# Side-chain swaps in an antibody against a RelE/ParE family toxin

The target is a bacterial RelE/ParE family toxin from a type II toxin-antitoxin system.

Target sequence: MKIMDGQTDVSSLADLGSVAVRLLCSGDFTALATQFGYALAYDRDPAVAIREELALSLSDLGASTLGPPPDQLPSVSYFEPNDTRLFALVEQYIPTDRTGHVLLELIVSSQGADKHVVLEQISAAA

Starting antibody Fv, numbered sequentially along each chain: VH: EVQLVESGGGLVQPGRSLRLSCTASGFPSFPRIVSWVRQAPGKGLEWVAEIDKAKRYTHTEYAESVKGRFTISRDDSKSIVYLQMNSLRTEDTALYYCTRGLFIRFDRFNSPAAKMDVWGKGTTVTVSS VL: DIQMTQSPSSVSASVGDRVTITCRASQSVDKFVNWYQQKPGKAPKLLIYAADNLESGVPSRFSGSGSGTDFTLTISSLQPEDFASYFCQQSYEYPRTFGGGTKVEME

Backbone model:
Amino acid sequence: MKIMDGQTDVSSLADLGSVAVRLLCSGDFTALATQFGYALAYDRDPAVAIREELALSLSDLGASTLGPPPDQLPSVSYFEPNDTRLFALVEQYIPTDRTGHVLLELIVSSQGADKHVVLEQISAAA
Amino acid sequence: EVQLVESGGGLVQPGRSLRLSCTASGFPSFPRIVSWVRQAPGKGLEWVAEIDKAKRYTHTEYAESVKGRFTISRDDSKSIVYLQMNSLRTEDTALYYCTRGLFIRFDRFNSPAAKMDVWGKGTTVTVSS
Amino acid sequence: DIQMTQSPSSVSASVGDRVTITCRASQSVDKFVNWYQQKPGKAPKLLIYAADNLESGVPSRFSGSGSGTDFTLTISSLQPEDFASYFCQQSYEYPRTFGGGTKVEME
Repeated sequence: MKIMDGQTDVSSLADLGSVAVRLLCSGDFTALATQFGYALAYDRDPAVAIREELALSLSDLGASTLGPPPDQLPSVSYFEPNDTRLFALVEQYIPTDRTGHVLLELIVSSQGADKHVVLEQISAAA
Repeated sequence: EVQLVESGGGLVQPGRSLRLSCTASGFPSFPRIVSWVRQAPGKGLEWVAEIDKAKRYTHTEYAESVKGRFTISRDDSKSIVYLQMNSLRTEDTALYYCTRGLFIRFDRFNSPAAKMDVWGKGTTVTVSS
Repeated sequence: DIQMTQSPSSVSASVGDRVTITCRASQSVDKFVNWYQQKPGKAPKLLIYAADNLESGVPSRFSGSGSGTDFTLTISSLQPEDFASYFCQQSYEYPRTFGGGTKVEME
């Protein structure tokens, strides 16, 4: 997803994170993939890759399902200037039906004046 | 059954190099966080290096004692994490463990907080003349 | 770097005893102290994470407490299999650092 310079503040990026979290929690993997892509899809269909990684993360936790989207807004962190053009990280811990969480991460990268948001990773967390 | 298996240890002279491998098996997916922890004979535990699977730049971290000499890397296609150890010193003599890390939820942004919940049996590195 | 000062360095105890091990951080680490058990010739095993969370499969006689700089591992009734070394670790910031260890040995 391409975003404009006026959309890079904490509030705007947290809102994008909230959209991604809602789509993951509702199981709308096609909409999530269409809007954000998936950096770890490689040669797979991105929606299938997202679904598979969520299932693997839940299995690692001994969990079956995600809980509802948290009320807490996603966290936003900004990188110092770097060779990889990484601009920001957006992250949210999502509860499961067990004690563990699924961590969702978006990466915001720079390409000239443009910024791009991509779903970077879905992973198991405590 | 999840397992981490270290290999590549041995006896080397000071100033030489070794590469350790950590092979992961039985995990639903290849571990996101892998660390190396070492234990000198009769001594305590020392965290050495860590790598995170995420494509975030600079998500390798090192203990000051090995910075500039050791490099951690991963090959996800082989489910292997490496520790390249250059300019070895006698004080690098230890049993080297690899461990799987799992982030612990925290309200602070970009928290590194994690637990090390899976450990290998270790591989011995001896640096001696 | 955050130093973790663990005490005592050793304790002699009998089966059934209550054993308390402490760990002090050189600065606040919030709740992010983990505790590991290590038996001779074996890899460390996670017991407690984030100060007071019992790892799955660990007996309930193990408990942890603390926040900020002072942390405690307690074994409420020592069993024969609990004679081992114990290490605290902060994971609040890099580099992750361990305490010096506590050896629990038979009296």

All structures and effects on binding are computed rather than measured, and reflect how a structure prediction judges the interface.

## 1. Heavy-chain Pro28Leu

In the starting design, our first reference, Pro28 of CDR-H1 rests against the target's helical Leu56 and Asp60. What does leucine do here?

Prediction: The calculation strongly disfavors this mutant and finds no reliable placement for the antibody. Proline's rigid ring may hold the loop in a shape that fits the helix.

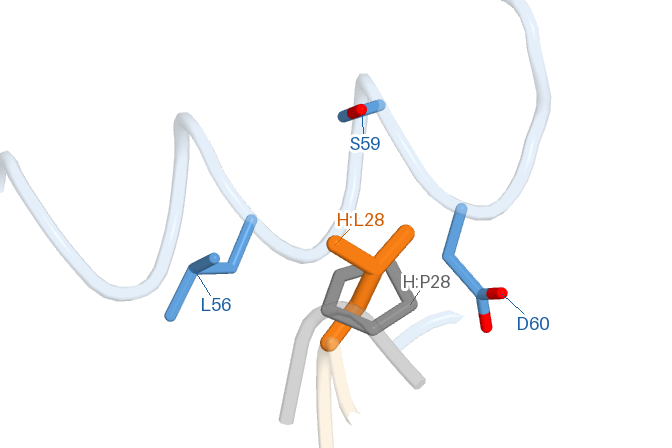
Heavy-chain Pro28Leu, with the old side chain gray, the new one orange, and target Leu56, Ser59 and Asp60 blue. These views use one predicted model apiece and draw its polar contacts as dashes; the text goes by what most predictions agree on, which may be fewer bonds.

## 2. Heavy-chain Arg56Phe

Arg56 in CDR-H2 only grazes target Leu86, Ile107 and Glu120. How does an aromatic ring fare in its place?

Prediction: The swap is heavily disfavored, and the binding arrangement becomes uncertain. A positive charge near target Glu120 may matter more than the light contact suggests.

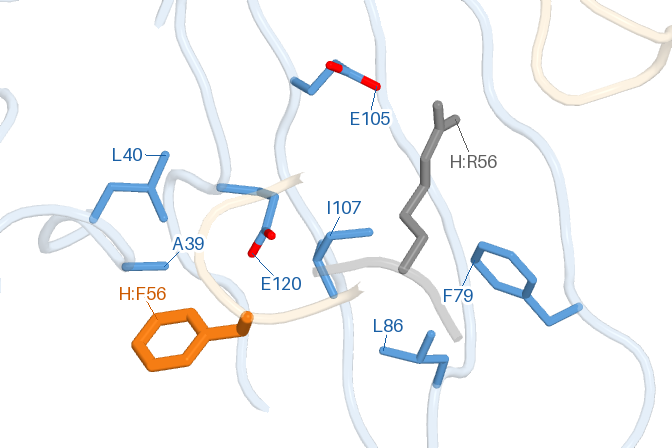
Heavy-chain Arg56Phe, overlaid on the reference pose near target Leu86, Ile107 and Glu120.

## 3. Heavy-chain Phe109Pro

Phe109 in CDR-H3 just brushes Ser75 on a target strand. What follows from exchanging it for proline?

Prediction: The calculation favors this mutant, which becomes the reference. Pro109 lies against target Val76 and Ser77, and heavy-chain Asn110 gains contact with target Leu89. The smaller, more constrained residue probably lets the loop settle along the strand.

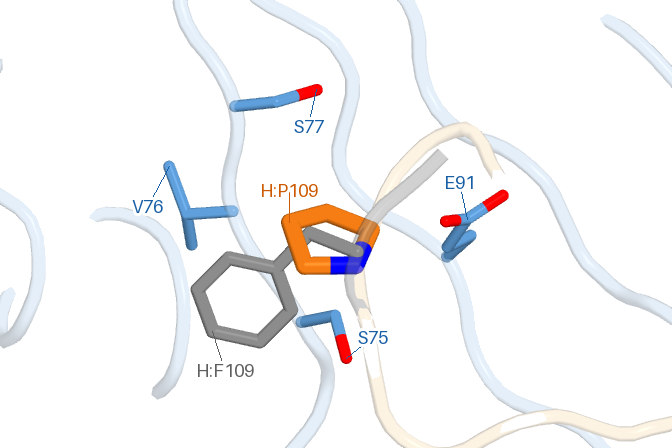
Heavy-chain Phe109Pro beside target Ser75, Val76 and Ser77.

## 4. Heavy-chain Arg100Lys and Pro109Leu

In CDR-H3, Arg100 forms a salt bridge with target Asp60, while Pro109 meets target Val76 and Ser77. How do lysine and leucine compare?

Prediction: The pair is strongly disfavored. Lys100 keeps the salt bridge, Leu109 touches target Ser75 and Val76, and heavy-chain Leu102 gains target Ala125 and Ala126. However, heavy-chain Asn110 loses target Leu89 and Glu91, and heavy-chain Pro28 loses target Asp60. The loop seems to shift, though neither swap can be blamed alone.

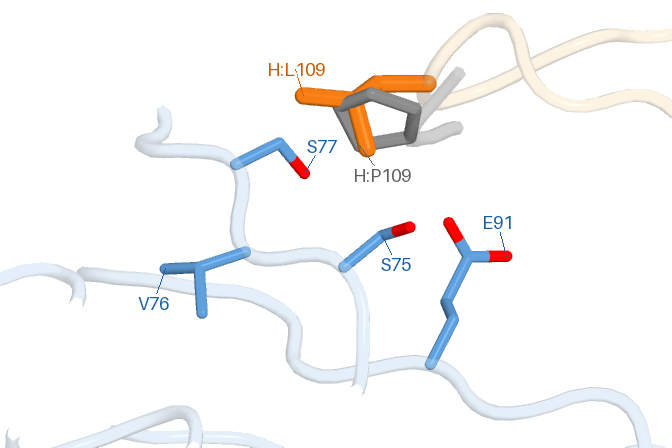
Heavy-chain Pro109Leu with target Ser75, Val76, Ser77 and Glu91.

## 5. Heavy-chain Arg56Leu

In the current reference, Arg56 leans on target Glu120 and hydrogen-bonds to it through its own backbone. What happens with leucine?

Prediction: The calculation disfavors it by a wide margin, yielding no trustworthy complex. Aromatic and aliphatic replacements fare alike, suggesting that this spot beside an acidic residue prefers a polar, positive side chain.

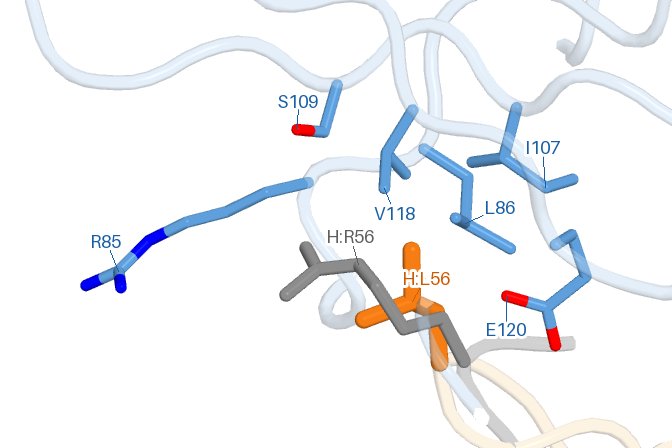
Heavy-chain Arg56Leu among target Leu86, Ile107 and Glu120.

## 6. Heavy-chain Arg105Pro

Arg105 in CDR-H3 contacts target Tyr93 and His101 and shares a backbone hydrogen bond with the target's terminal Ala126. How does proline fare?

Prediction: This mutant is favored and takes over as the reference. Pro105 loses the hydrogen bond but nestles against target Tyr93, His101 and Ala126. Heavy-chain Leu102 gains target Ala125, and heavy-chain Phe103 gains target Tyr93. Closer packing and a stiffer loop plausibly outweigh the lost bond.

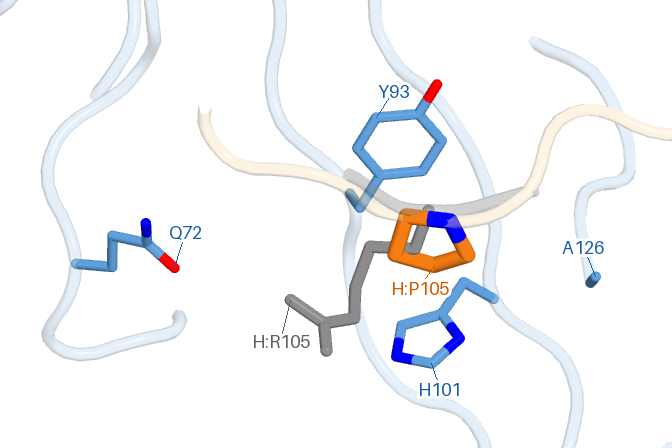
Heavy-chain Arg105Pro beside target Tyr93, His101 and Ala126.

## 7. Heavy-chain Ser29Arg and Leu102Tyr

Ser29 in CDR-H1 skims target Glu53 and Leu56, and Leu102 in CDR-H3 sits on target Ala124 and Ala125. What comes of enlarging both?

Prediction: The calculation strongly disfavors the mutant. No dependable pose emerges, so contacts cannot explain the result. Tyrosine might crowd the target's alanines, but the two swaps are not tested separately.

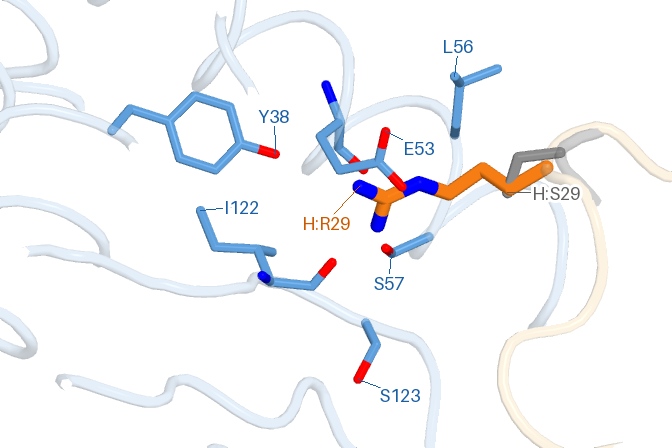
Heavy-chain Ser29Arg, overlaid on the reference pose near target Glu53, Leu56 and Ile122.

## 8. Heavy-chain Tyr57His

Tyr57 in CDR-H2 covers target Leu86, Ile107 and Glu120. How does a smaller ring compare?

Prediction: Histidine is disfavored, so tyrosine stays. His57 retains only target Leu86. Its smaller, more polar ring likely covers this largely hydrophobic patch less well.

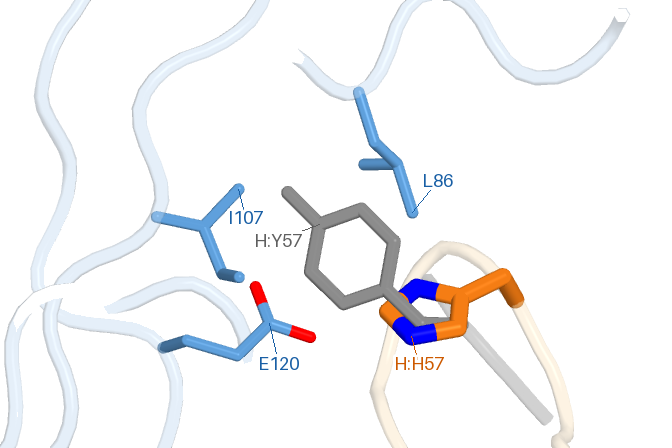
Heavy-chain Tyr57His with target Leu86, Ile107 and Glu120.

## 9. Heavy-chain Asp107Tyr and Asn110Tyr

In CDR-H3, the backbone of Asp107 hydrogen-bonds to target Ser75. Asn110 touches target Leu89 and bonds through its backbone to target Glu91. What do two tyrosines do?

Prediction: Together they are heavily disfavored. Tyr107 meets target Gln72 and Tyr93, bonding to the latter's backbone, while Tyr110 meets target Ser77 and bonds to the backbone of target Tyr78. The original contacts vanish, and heavy-chain Pro109 loses target Ser75, so the added bulk may displace the loop.

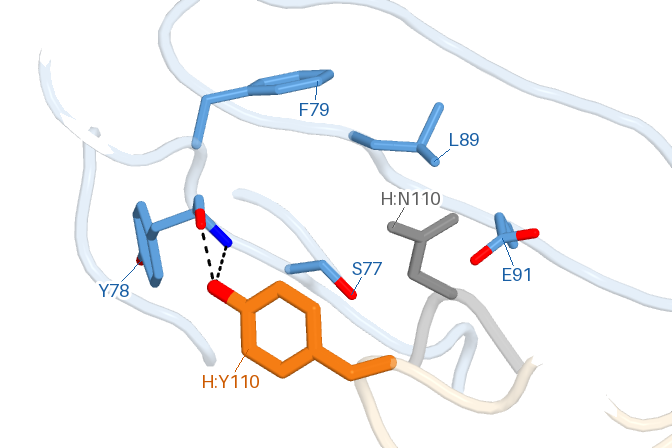
Heavy-chain Asn110Tyr near target Ser77, Tyr78, Leu89 and Glu91.

## 10. Heavy-chain Ala54Arg and Phe103Lys

Ala54 in CDR-H2 scarcely reaches target Glu120 and Gln121. Phe103 in CDR-H3 rests on target Tyr93 and pairs backbones with target Ala126. What is the effect of two added positive charges?

Prediction: The calculation favors the pair, and both swaps enter the reference. Arg54 forms a salt bridge with target Glu105, while Lys103 keeps the backbone bond and touches target Leu103. Heavy-chain Lys55 also gains target Glu120, though some packing elsewhere is lost. Better charge matching is a plausible reason, but the credit cannot be divided.

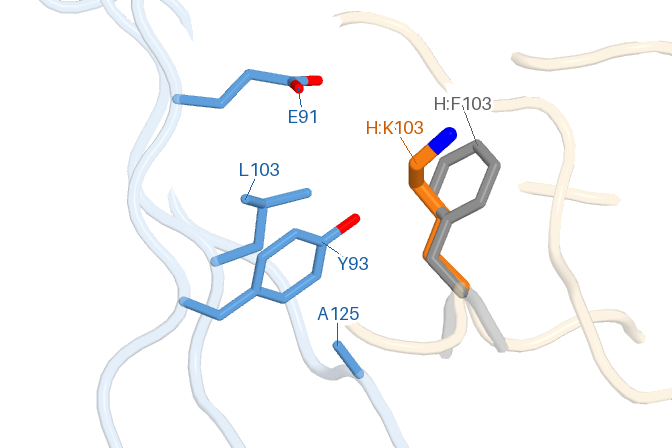
Heavy-chain Phe103Lys with target Glu91, Tyr93 and Leu103.

## 11. Heavy-chain Asp107Ser and Pro109Leu

Asp107 now only brushes target Ser75, while Pro109 spans target Ser75, Val76 and Ser77. How do serine and leucine fare?

Prediction: This combination is strongly disfavored. Ser107 makes no lasting contact, and Leu109 moves to target Ser77 and Leu89. Heavy-chain Lys103 gains a salt bridge with target Glu91, but heavy-chain Asn110 loses target Leu89 and Glu91. Mutant 4 shows the same loss, which casts suspicion on Leu109 without isolating it.

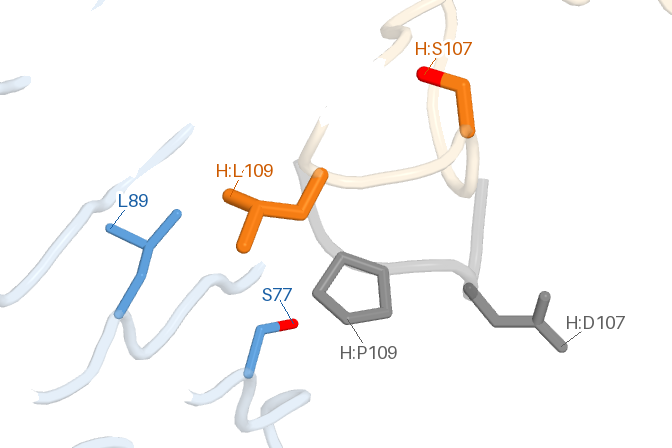
Heavy-chain Pro109Leu and Asp107Ser with target Ser77 and Leu89, the reference antibody overlaid on the mutant's pose.

## 12. Heavy-chain Pro105Leu and Asn110Met

Pro105 sits against target Tyr93, His101 and Ala126, and Asn110 engages target Leu89 and Glu91. What do flexible hydrophobic side chains bring?

Prediction: The calculation disfavors them by a large margin. Leu105 keeps target Tyr93 and His101 and restores the backbone bond to target Ala126. Met110 adds target Ser77 and Phe79, but heavy-chain Pro109 loses target Val76 and Ser77. The local gains may come at the expense of the loop's overall fit.

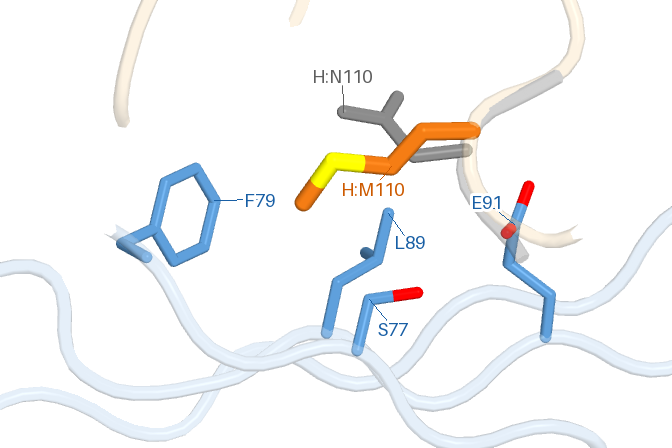
Heavy-chain Asn110Met among target Ser77, Phe79, Leu89 and Glu91.

## 13. Heavy-chain Pro105Thr and Pro109Ser

Pro105 contacts target Tyr93, His101 and Ala126, and Pro109 lines target Ser75 through Ser77. What if small hydroxyl-bearing residues replace both?

Prediction: The mutant is strongly disfavored. Thr105 hydrogen-bonds to target His101 and Ala126, and heavy-chain Ser109 to target Ser77, while heavy-chain Arg56 loses its bond to the target's Ser109. The new bonds probably cannot offset a more flexible loop and the cost of drawing polar groups out of water.

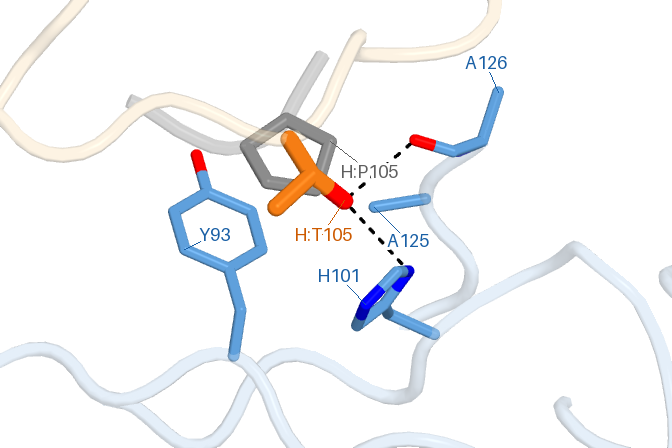
Heavy-chain Pro105Thr beside target Tyr93, His101 and Ala126.

## 14. Heavy-chain Ser29Lys

Ser29 now rests against target Leu56. What does a long, positive side chain do here?

Prediction: The calculation is essentially indifferent, and the reference keeps serine. Lys29 forms a salt bridge with target Glu53 and bonds to the backbone of target Ile122. Meanwhile, heavy-chain Lys55 loses packing against target Glu120, and heavy-chain Arg56 loses its bond to target Ser109. Gains and losses may cancel.

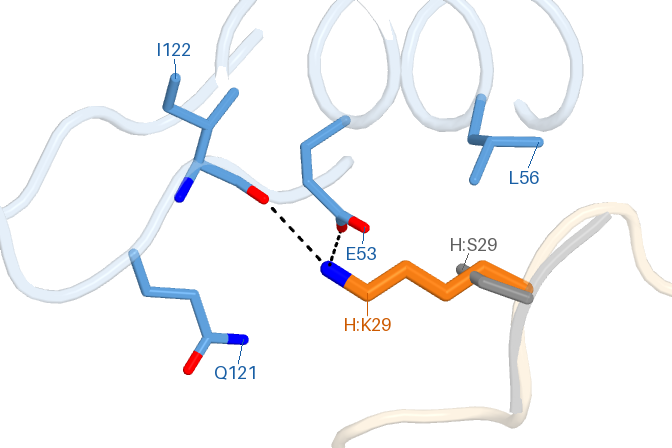
Heavy-chain Ser29Lys near target Glu53, Leu56 and Ile122.

## 15. Heavy-chain Phe106Ser

Phe106 in CDR-H3 makes only glancing contact with target Tyr93. What happens when serine replaces it?

Prediction: The swap is favored and carried forward. Ser106 is just as marginal a neighbor of target Tyr93, and heavy-chain Lys103 loses target Leu103, so the contacts do not explain the gain. A small polar residue may simply suit a position so little engaged with the target.

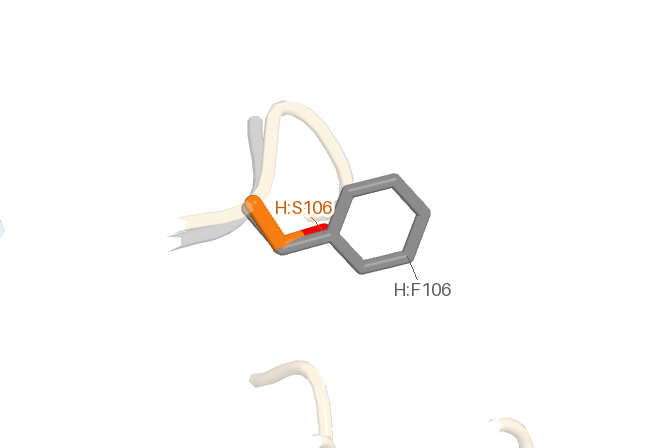
Close-up of heavy-chain Phe106Ser.

## The resulting design and the target's preferences

Mutant 15 is the best design overall, and the calculation strongly favors it over the start. It carries heavy-chain Ala54Arg, Phe103Lys, Arg105Pro, Phe106Ser and Phe109Pro, and its interface is predicted with confidence.

Final sequence: VH: EVQLVESGGGLVQPGRSLRLSCTASGFPSFPRIVSWVRQAPGKGLEWVAEIDKRKRYTHTEYAESVKGRFTISRDDSKSIVYLQMNSLRTEDTALYYCTRGLKIPSDRPNSPAAKMDVWGKGTTVTVSS VL: DIQMTQSPSSVSASVGDRVTITCRASQSVDKFVNWYQQKPGKAPKLLIYAADNLESGVPSRFSGSGSGTDFTLTISSLQPEDFASYFCQQSYEYPRTFGGGTKVEME

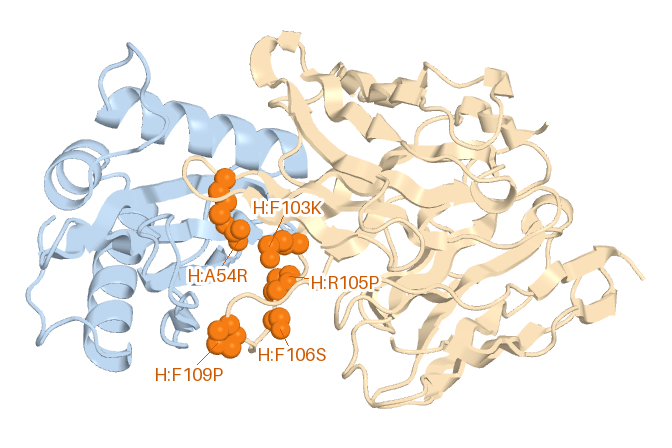
The whole final complex, with the target pale blue, the antibody pale orange, and side chains that differ from the start as orange spheres.

The heavy chain carries nearly all of the modelled interface, with light-chain Tyr49 adding a contact to target Ala126.

In CDR-H3, the predictions favor compact, rigid residues: heavy-chain Pro105 against target Tyr93 and His101, and heavy-chain Pro109 along target Ser75 through Ser77. Between them, serine is preferred to phenylalanine at position 106. The favored designs also keep heavy-chain Leu102 on target Ala124 and heavy-chain Asn110 on target Leu89 and Glu91.

Opposite the target's acidic residues, the predictions favor positive side chains. Heavy-chain Arg32 and Arg54 face target Glu105, heavy-chain Lys55 and Arg56 face target Glu120, and heavy-chain Arg100 faces target Asp60. Of these, only Arg56 is tested alone, and Arg54 is favored jointly with heavy-chain Lys103. For packing, the predictions prefer heavy-chain Pro28 on the target helix and heavy-chain Tyr57 over target Phe79 and Leu86.

The predictions argue against hydrophobic residues at heavy-chain position 56, leucine at 28 and histidine at 57. They also disfavor every paired swap tried that removes a CDR-H3 proline or enlarges heavy-chain position 102 or 110. An added hydrogen bond or salt bridge does not ensure better predicted binding when existing contacts give way.